The target is the ribonuclease P protein component from an Armatimonadota bacterium.

Target sequence: MLPRKERLTDSEEFGQVFRRGRGVGGPLMLLKALKVRDDRVRVGVSVSRKLGKAVARNRAKRLLREAARRYVGAIRPGYDVVLVAKEGLASASFQEIVGSLGSLLFQARLLCSRRSPAESSSG

Starting nanobody, numbered sequentially along the chain: QVQLVESGGGLVQAGGSLRLSCAASGSISSLLAVGWYRQAPGKQRELVAVIFVGGITGYADSVEGRSTISSDNAKNTVYLQLSSLKPEDTAVYYCNALETYGDPDYGNYNYWGQGTQVTVSS

Here is the predicted structure of the unmutated complex.
């Protein structure tokens, strides 16, 4: 589960990202991202009604939040990100979900690197 | 800490092919992504290809259709097959690994190899 400070939970702020954010998509999910004024990163998760019934949607939401947790430290600061699970995610493995999220973050130019301590010291 | 060693570079004629290898000191199945970057003299380092956990791949426009990235988890190695090479592909090619720690204060680390030279003659 995402740390509380990286959760996008306010419904108006969530709606702003969905309406105004720039989007990329694939078969498992849609990603929307909106630049914000401070250096925070927050991720909100929703699930398409087409994915299935409440139990399936709640499981999909949990898996997508956990996938997002894996990437939150690598997301470029200053963005609110919304992820929408699509129908195809219902049958996807966790690794497929994590990989798909990584690919969408890459396409959106949101992956930001930190130099390793060893690399930064070598000159 | 992950150590990365590139190999497979060299001199090749235009139209030729090379297979670059990136051997990791640890299990590549624990990494979020492994990618290849390249840097030509006087230019910024640019992404060439990336493979994510679960096998999903991404390619730069300049090499799409001419490159394939793949992994062999048993050998802890990621490969970049380059074909239809052009003089513009001449660069030092670097392997990069993205790893996450569970502590958000540390963030994610990128580890870089030392690079392997690819030279494409016309």
């Amino acid at each position: 589960m995402l740390p509380r400070k990286e959760r996008l939970t306010d419904s108006e702020e969530f709606g702003q990202v969905f309406r105004r954010g720039r989007g990329v998509g694939g078969p498992l999910m849609l990603l929307k991202a909106l630049k914000v004024r401070d250096d925070r990163v927050r991720v909100g998760v929703s699930v398409s009604r087409k994915l299935g019934k409440a139990v399936a949607r709640n499981r999909a939401k949990r898996l997508l939040r956990e996938a997002a947790r894996r990437y939150v430290g690598a997301i470029r600061p200053g963005y609110d990100v919304v992820l929408v699970a699509k129908e195809g995610l219902a049958s996807a493995s966790f690794q497929e979900i994590v990989g798909s999220l990584g690919s969408l973050l890459f396409q959106a130019r949101l992956l930001c690197s930190r130099r390793s301590p060893a690399e930064s010291s070598s000159g | 800490q992950v150590q990365l060693v590139e190999s497979g570079g060299g001199l090749v004629q235009a139209g030729g092919s090379l297979r670059l290898s990136c051997a990791a000191s640890g299990s590549i199945s624990s990494l979020l992504a492994v990618g290849w970057y390249r840097q030509a003299p006087g230019k910024q380092r640019e992404l060439v290809a990336v493979i994510f956990v679960g096998g999903i791949t991404g390619y730069a426009d300049s090499v799409e259709g001419r490159s394939t990235i793949s992994s062999d988890n048993a050998k802890n190695t990621v490969y970049l097959q380059l074909s239809s090479l052009k003089p513009e592909d001449t660069a030092v090619y670097y392997c990069n690994a993205l790893e996450t720690y569970g502590d958000p204060d540390y963030g994610n680390y990128n580890y870089w190899g030392q690079g392997t030279q690819v030279t494409v003659s016309s």

Every structure and binding effect described here is computed, not measured.

The first round makes F52M and Y111L in the nanobody, a pair predicted to be harmful. Phe52, in CDR2, rests against the target's Gly99, Gly102, Ser103 and Leu111, while Tyr111, in CDR3, only grazes target Ser116. The variant cannot be placed reliably, perhaps because a flat ring covers the glycine-lined helix better than flexible methionine. The starting design remains the current lead.

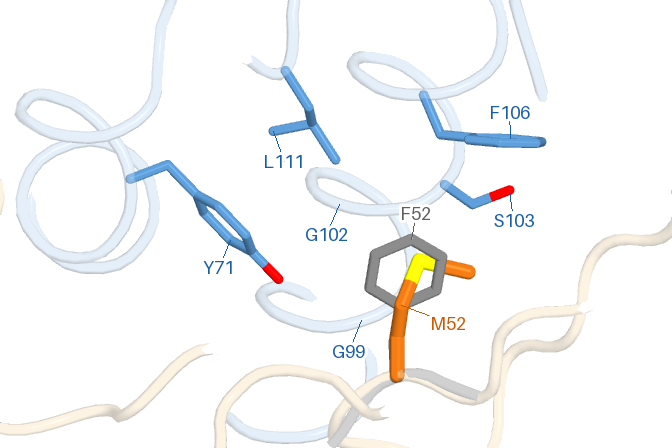
F52M, with the variant overlaid on the earlier pose, near target Gly99, Gly102 and Ser103 (old side chain gray, new one orange, target blue). Throughout, dashed lines are the polar contacts of just the one model drawn; some don't hold up in repeat predictions, and the text doesn't count them.

Next come V53I and P104R, which are predicted to boost binding greatly. Ile53 in CDR2 meets target Gln95 and Val98, as valine did, and its extra carbon may fit them more snugly. CDR3 position 104 makes no lasting contact before or after, but the binder's Thr100 gains a hydrogen bond to the backbone of target Arg70, so removing proline may let the loop resettle. Both mutations enter the current lead.

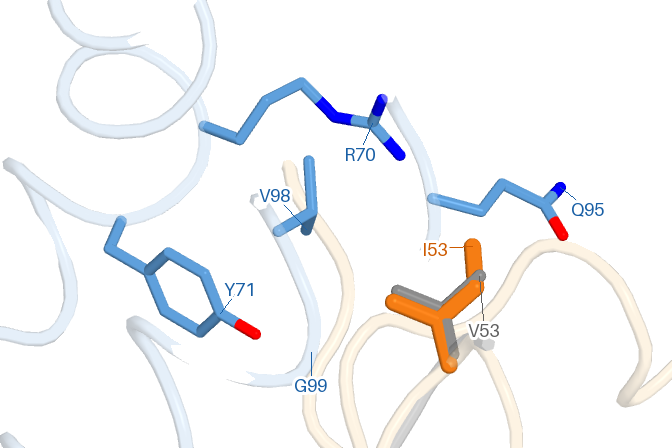
V53I beside target Gln95 and Val98.

L98V with D105E, both in CDR3, is expected to hurt badly. The binder's Leu98 lies against target Tyr71 and Ala74, whereas Asp105 only brushes target Pro3. No dependable complex emerges, possibly because the shorter valine cannot reach that hydrophobic patch. The pair is dropped.

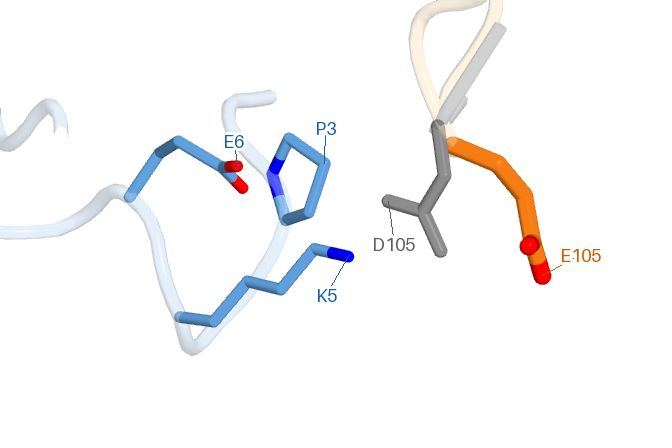
D105E near target Pro3, Lys5 and Glu6.

The following round, I56Q and T100G, is predicted to be helpful. CDR2 position 56 keeps target Gly99 and trades Ser100 for Ser103, a small, partly polar surface that plausibly suits glutamine. Gly100 gives up threonine's hydrogen bond, but its CDR3 neighbor Tyr101 now lies against target Arg69 and Arg70 and bonds to Arg70 backbone to backbone. Glycine's flexibility may allow this closer approach. Both mutations are carried forward.

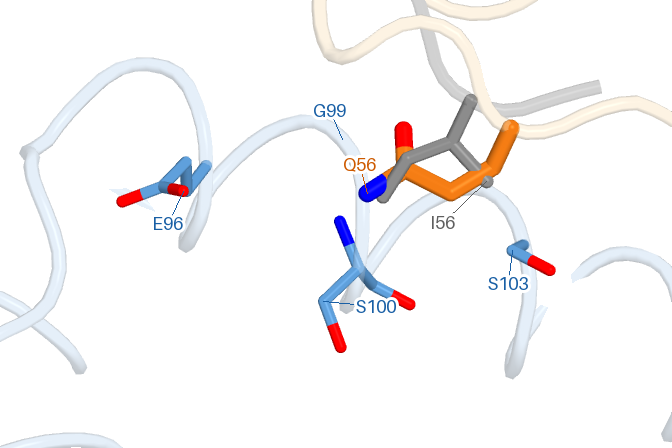
I56Q among target Gly99, Ser100 and Ser103.

Combining L32F and G107L is predicted to diminish binding sharply. Leu32 in CDR1 sits against target Arg70 and Tyr71, and Gly107 in CDR3 skims target Arg115. The variant has no trustworthy pose. Phenylalanine may crowd the helix, or leucine may be a poor neighbor for a charged arginine. Neither is kept.

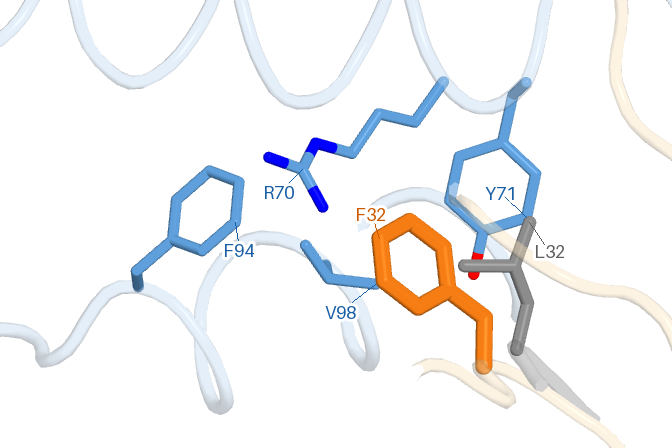
L32F next to target Arg70 and Tyr71.

N108Y and N110W, in CDR3, are expected to hurt. Asn108 hydrogen-bonds to the target backbone at Arg70, Gly73 and Ala74, whereas tyrosine bonds to that of Arg69. Trp110 exchanges asparagine's bond to target Ser113 for one to the Cys112 backbone, and the binder's Tyr101 loses its backbone bond. The rings find new contacts but seem to disrupt a better polar network, so the current lead stands.

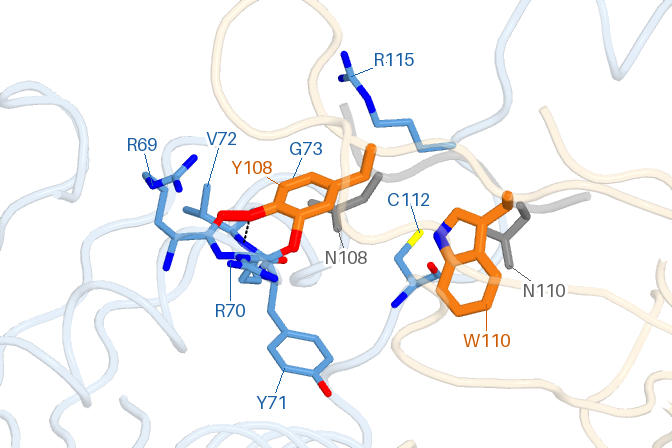
N108Y and N110W with target Arg69, Arg70, Gly73 and Cys112.

In CDR2, I53Y with G54H is predicted to be very harmful. Tyr53 keeps target Gln95 but loses Val98, and His54 presses on target Gln95 and Glu96 where glycine had only slight contact. The binder's Tyr101 also loses its backbone bond and its contacts with target Arg69 and Val72, suggesting that bulk here unsettles the other loop. Both are discarded.

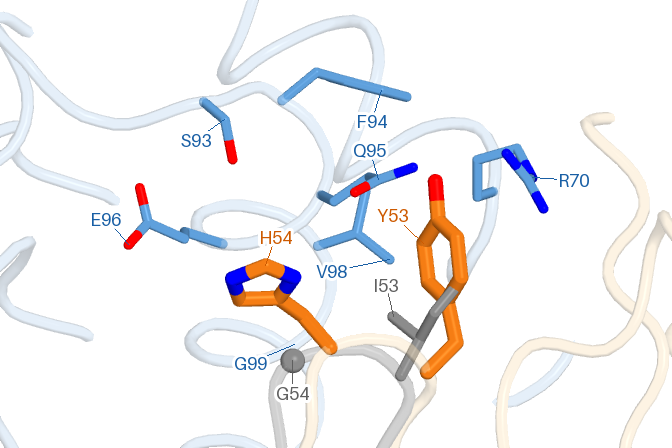
I53Y and G54H near target Gln95, Glu96 and Val98.

Q56I and N110Y together are predicted to diminish binding. Ile56 touches target Ser100 and Ser103 but leaves Gly99, and Tyr110 bonds to the target's Cys112 backbone instead of Ser113. The pose shifts, giving the binder's Arg104 new contacts but placing it near target Arg114, a likely repulsion. Binder Tyr101 and Asn108 lose their bonds to target Arg70 and Ala74, respectively. The current lead is unchanged.

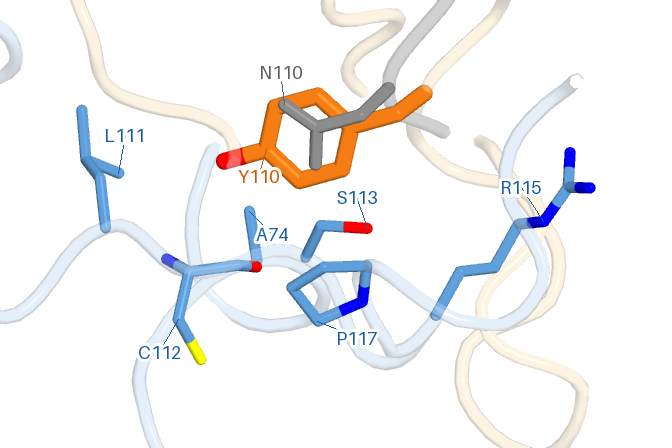
N110Y beside target Cys112 and Ser113.

Paired instead with E99K, Q56I is expected to hurt severely. Ile56 retains only target Ser103, and the binder's Asn108 loses its hold on target Ala74. CDR3 position 99 has no persistent contact as either residue, so the contacts do not fully explain the drop. Reversing its charge near an arginine-rich surface may contribute. The pair is set aside.

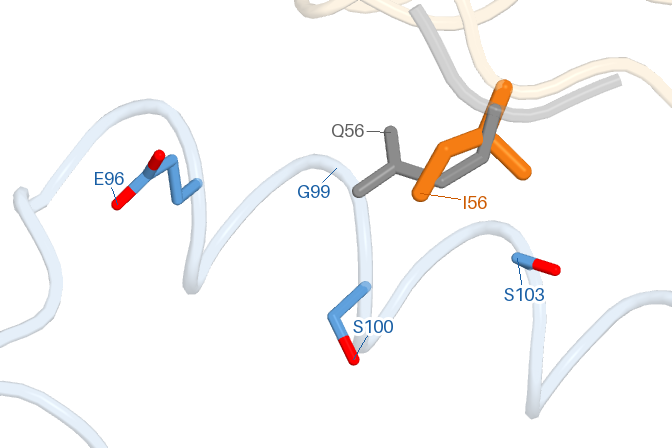
Q56I near target Gly99, Ser100 and Ser103.

F52S with G102D is predicted to be strongly harmful. In the current lead, Phe52 also reaches target Phe106, and serine is probably too small to cover this broad patch. The binder's Gly102, in CDR3, only grazes target Arg69. Aspartate might complement that charge, but the variant yields no credible complex and is dropped.

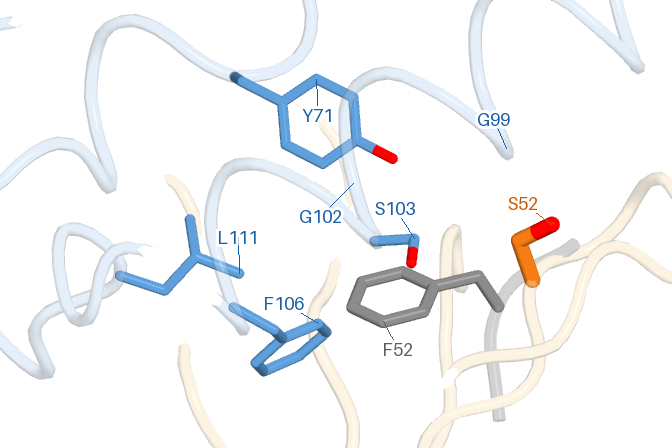
F52S facing target Gly99, Gly102, Phe106 and Leu111.

Another round tries F52Q and D103Q, predicted to diminish binding greatly. Glutamine replaces the nonpolar ring at 52 and removes the charge with which the binder's Asp103, in CDR3, forms a salt bridge to target Arg69. Either loss could explain why the variant cannot be positioned with confidence. The current lead stays.

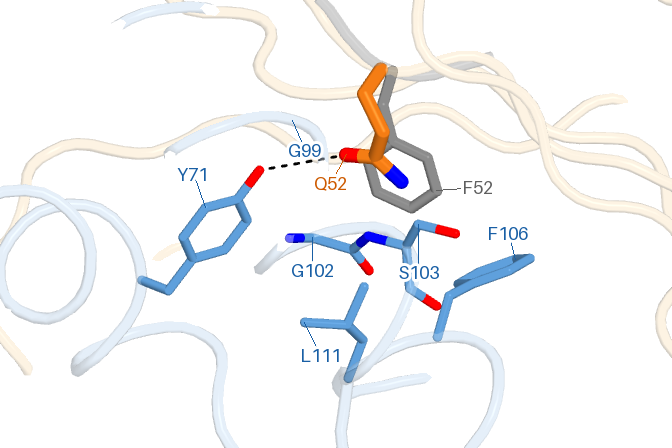
F52Q facing target Gly99, Gly102, Phe106 and Leu111.

G102T and G107Q, in CDR3, are expected to help. Thr102 makes no stable contact, but Gln107 hydrogen-bonds to target Arg115, which glycine only skimmed. An amide can accept a bond from arginine, as the leucine tried earlier cannot. Binder Tyr101 adds contact with target Gly73, while binder Tyr109 leaves target Arg115 and Asn110 loses its bond to target Ser113. The gains apparently outweigh the losses, and both mutations join the current lead.

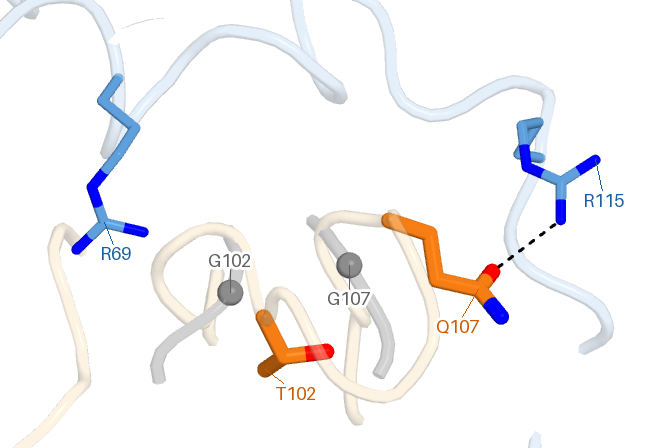
G107Q and G102T with target Arg115 and Arg69.

I53M with N108I is predicted to be highly harmful. Met53 still meets target Gln95 and Val98. Ile108 still touches target Tyr71, Gly73 and Ala74, but its hydrocarbon side chain cannot reproduce asparagine's hydrogen bonds, the likeliest cost. Binder Tyr106 gains contact with target Pro3, while binder Leu98 loses target Tyr71 and Tyr101 loses target Val72 and Gly73. Neither mutation is retained.

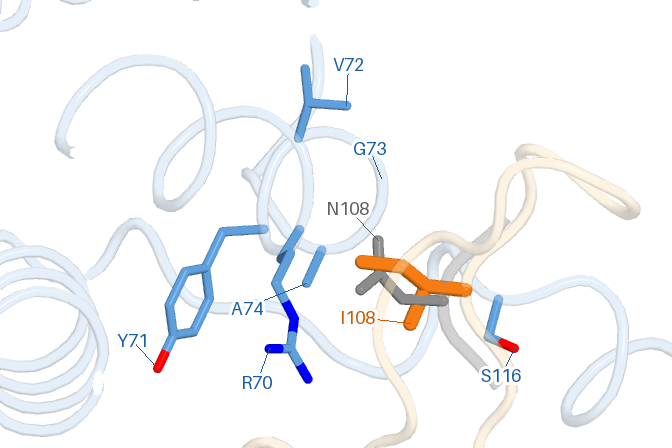
N108I against target Tyr71, Gly73 and Ala74.

F52W and G54R are expected to hurt greatly, and the variant has no reliable placement. Tryptophan is aromatic but may be too large for Phe52's site. Arginine adds bulk and charge where the binder's Gly54 lightly contacts target Gln95 and Gly99. The pair is rejected.

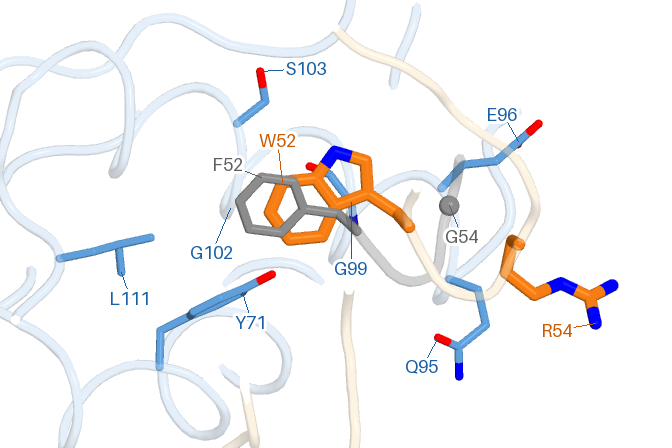
F52W and G54R near target Gln95, Gly99 and Gly102.

Making F52L and I53Q is predicted to diminish binding steeply, with no convincing complex. Leucine is hydrophobic but lacks the flat face that Phe52 lays on the helix, and glutamine is probably a poorer partner than Ile53 for target Val98. The current lead is kept.

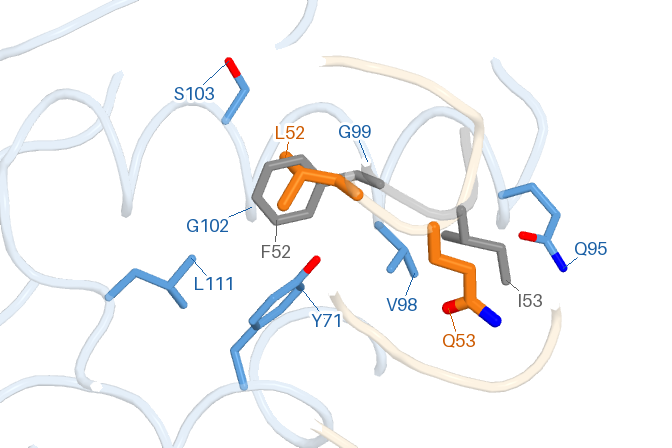
F52L and I53Q near target Gln95, Val98, Gly99 and Gly102.

The best design carries V53I, I56Q, T100G, G102T, P104R and G107Q, and is predicted to bind far better than the start, with a confidently modelled interface.

Final sequence: QVQLVESGGGLVQAGGSLRLSCAASGSISSLLAVGWYRQAPGKQRELVAVIFIGGQTGYADSVEGRSTISSDNAKNTVYLQLSSLKPEDTAVYYCNALEGYTDRDYQNYNYWGQGTQVTVSS

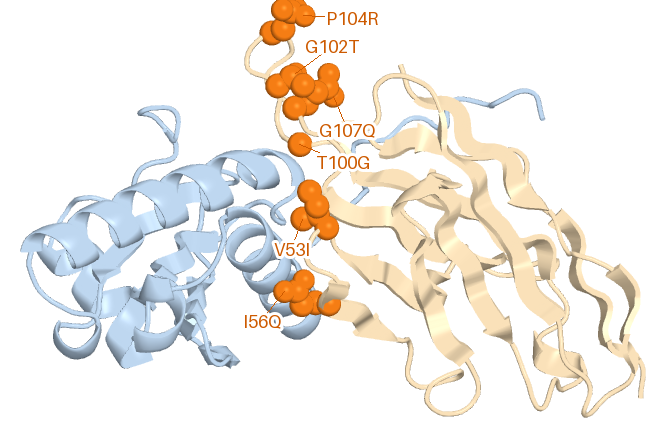
The final complex, with the target pale blue, the binder pale orange and side chains that differ from the start as orange spheres.

Because the mutations came in pairs, individual preferences remain inferences. On the target helix from Gln95 to Phe106, the predictions favor phenylalanine at binder position 52, a branched hydrophobic residue such as isoleucine at 53, glycine at 54 and glutamine at 56, with framework Leu47 and Val50 against target Phe106.

On the target stretch from Arg69 to Ala74, they favor leucines at binder positions 32 and 98, a flexible Gly100 beside the backbone-bonded Tyr101, an acidic residue at 103 for target Arg69, and asparagine at 108 to bond with the target backbone. On the target's nearby loop, they favor modest polar side chains: binder Gln107 bonds to Arg115, and the backbone of binder Asn110 bonds to Ser116.

The predictions argue against replacing Phe52, adding bulk at binder positions 32 or 54, shortening Leu98, putting rings at 108 or 110, and reversing the charge at 99. Above all, they disfavor giving up the hydrogen bonds that tie CDR3 to the target's backbone, even in exchange for new surface contact.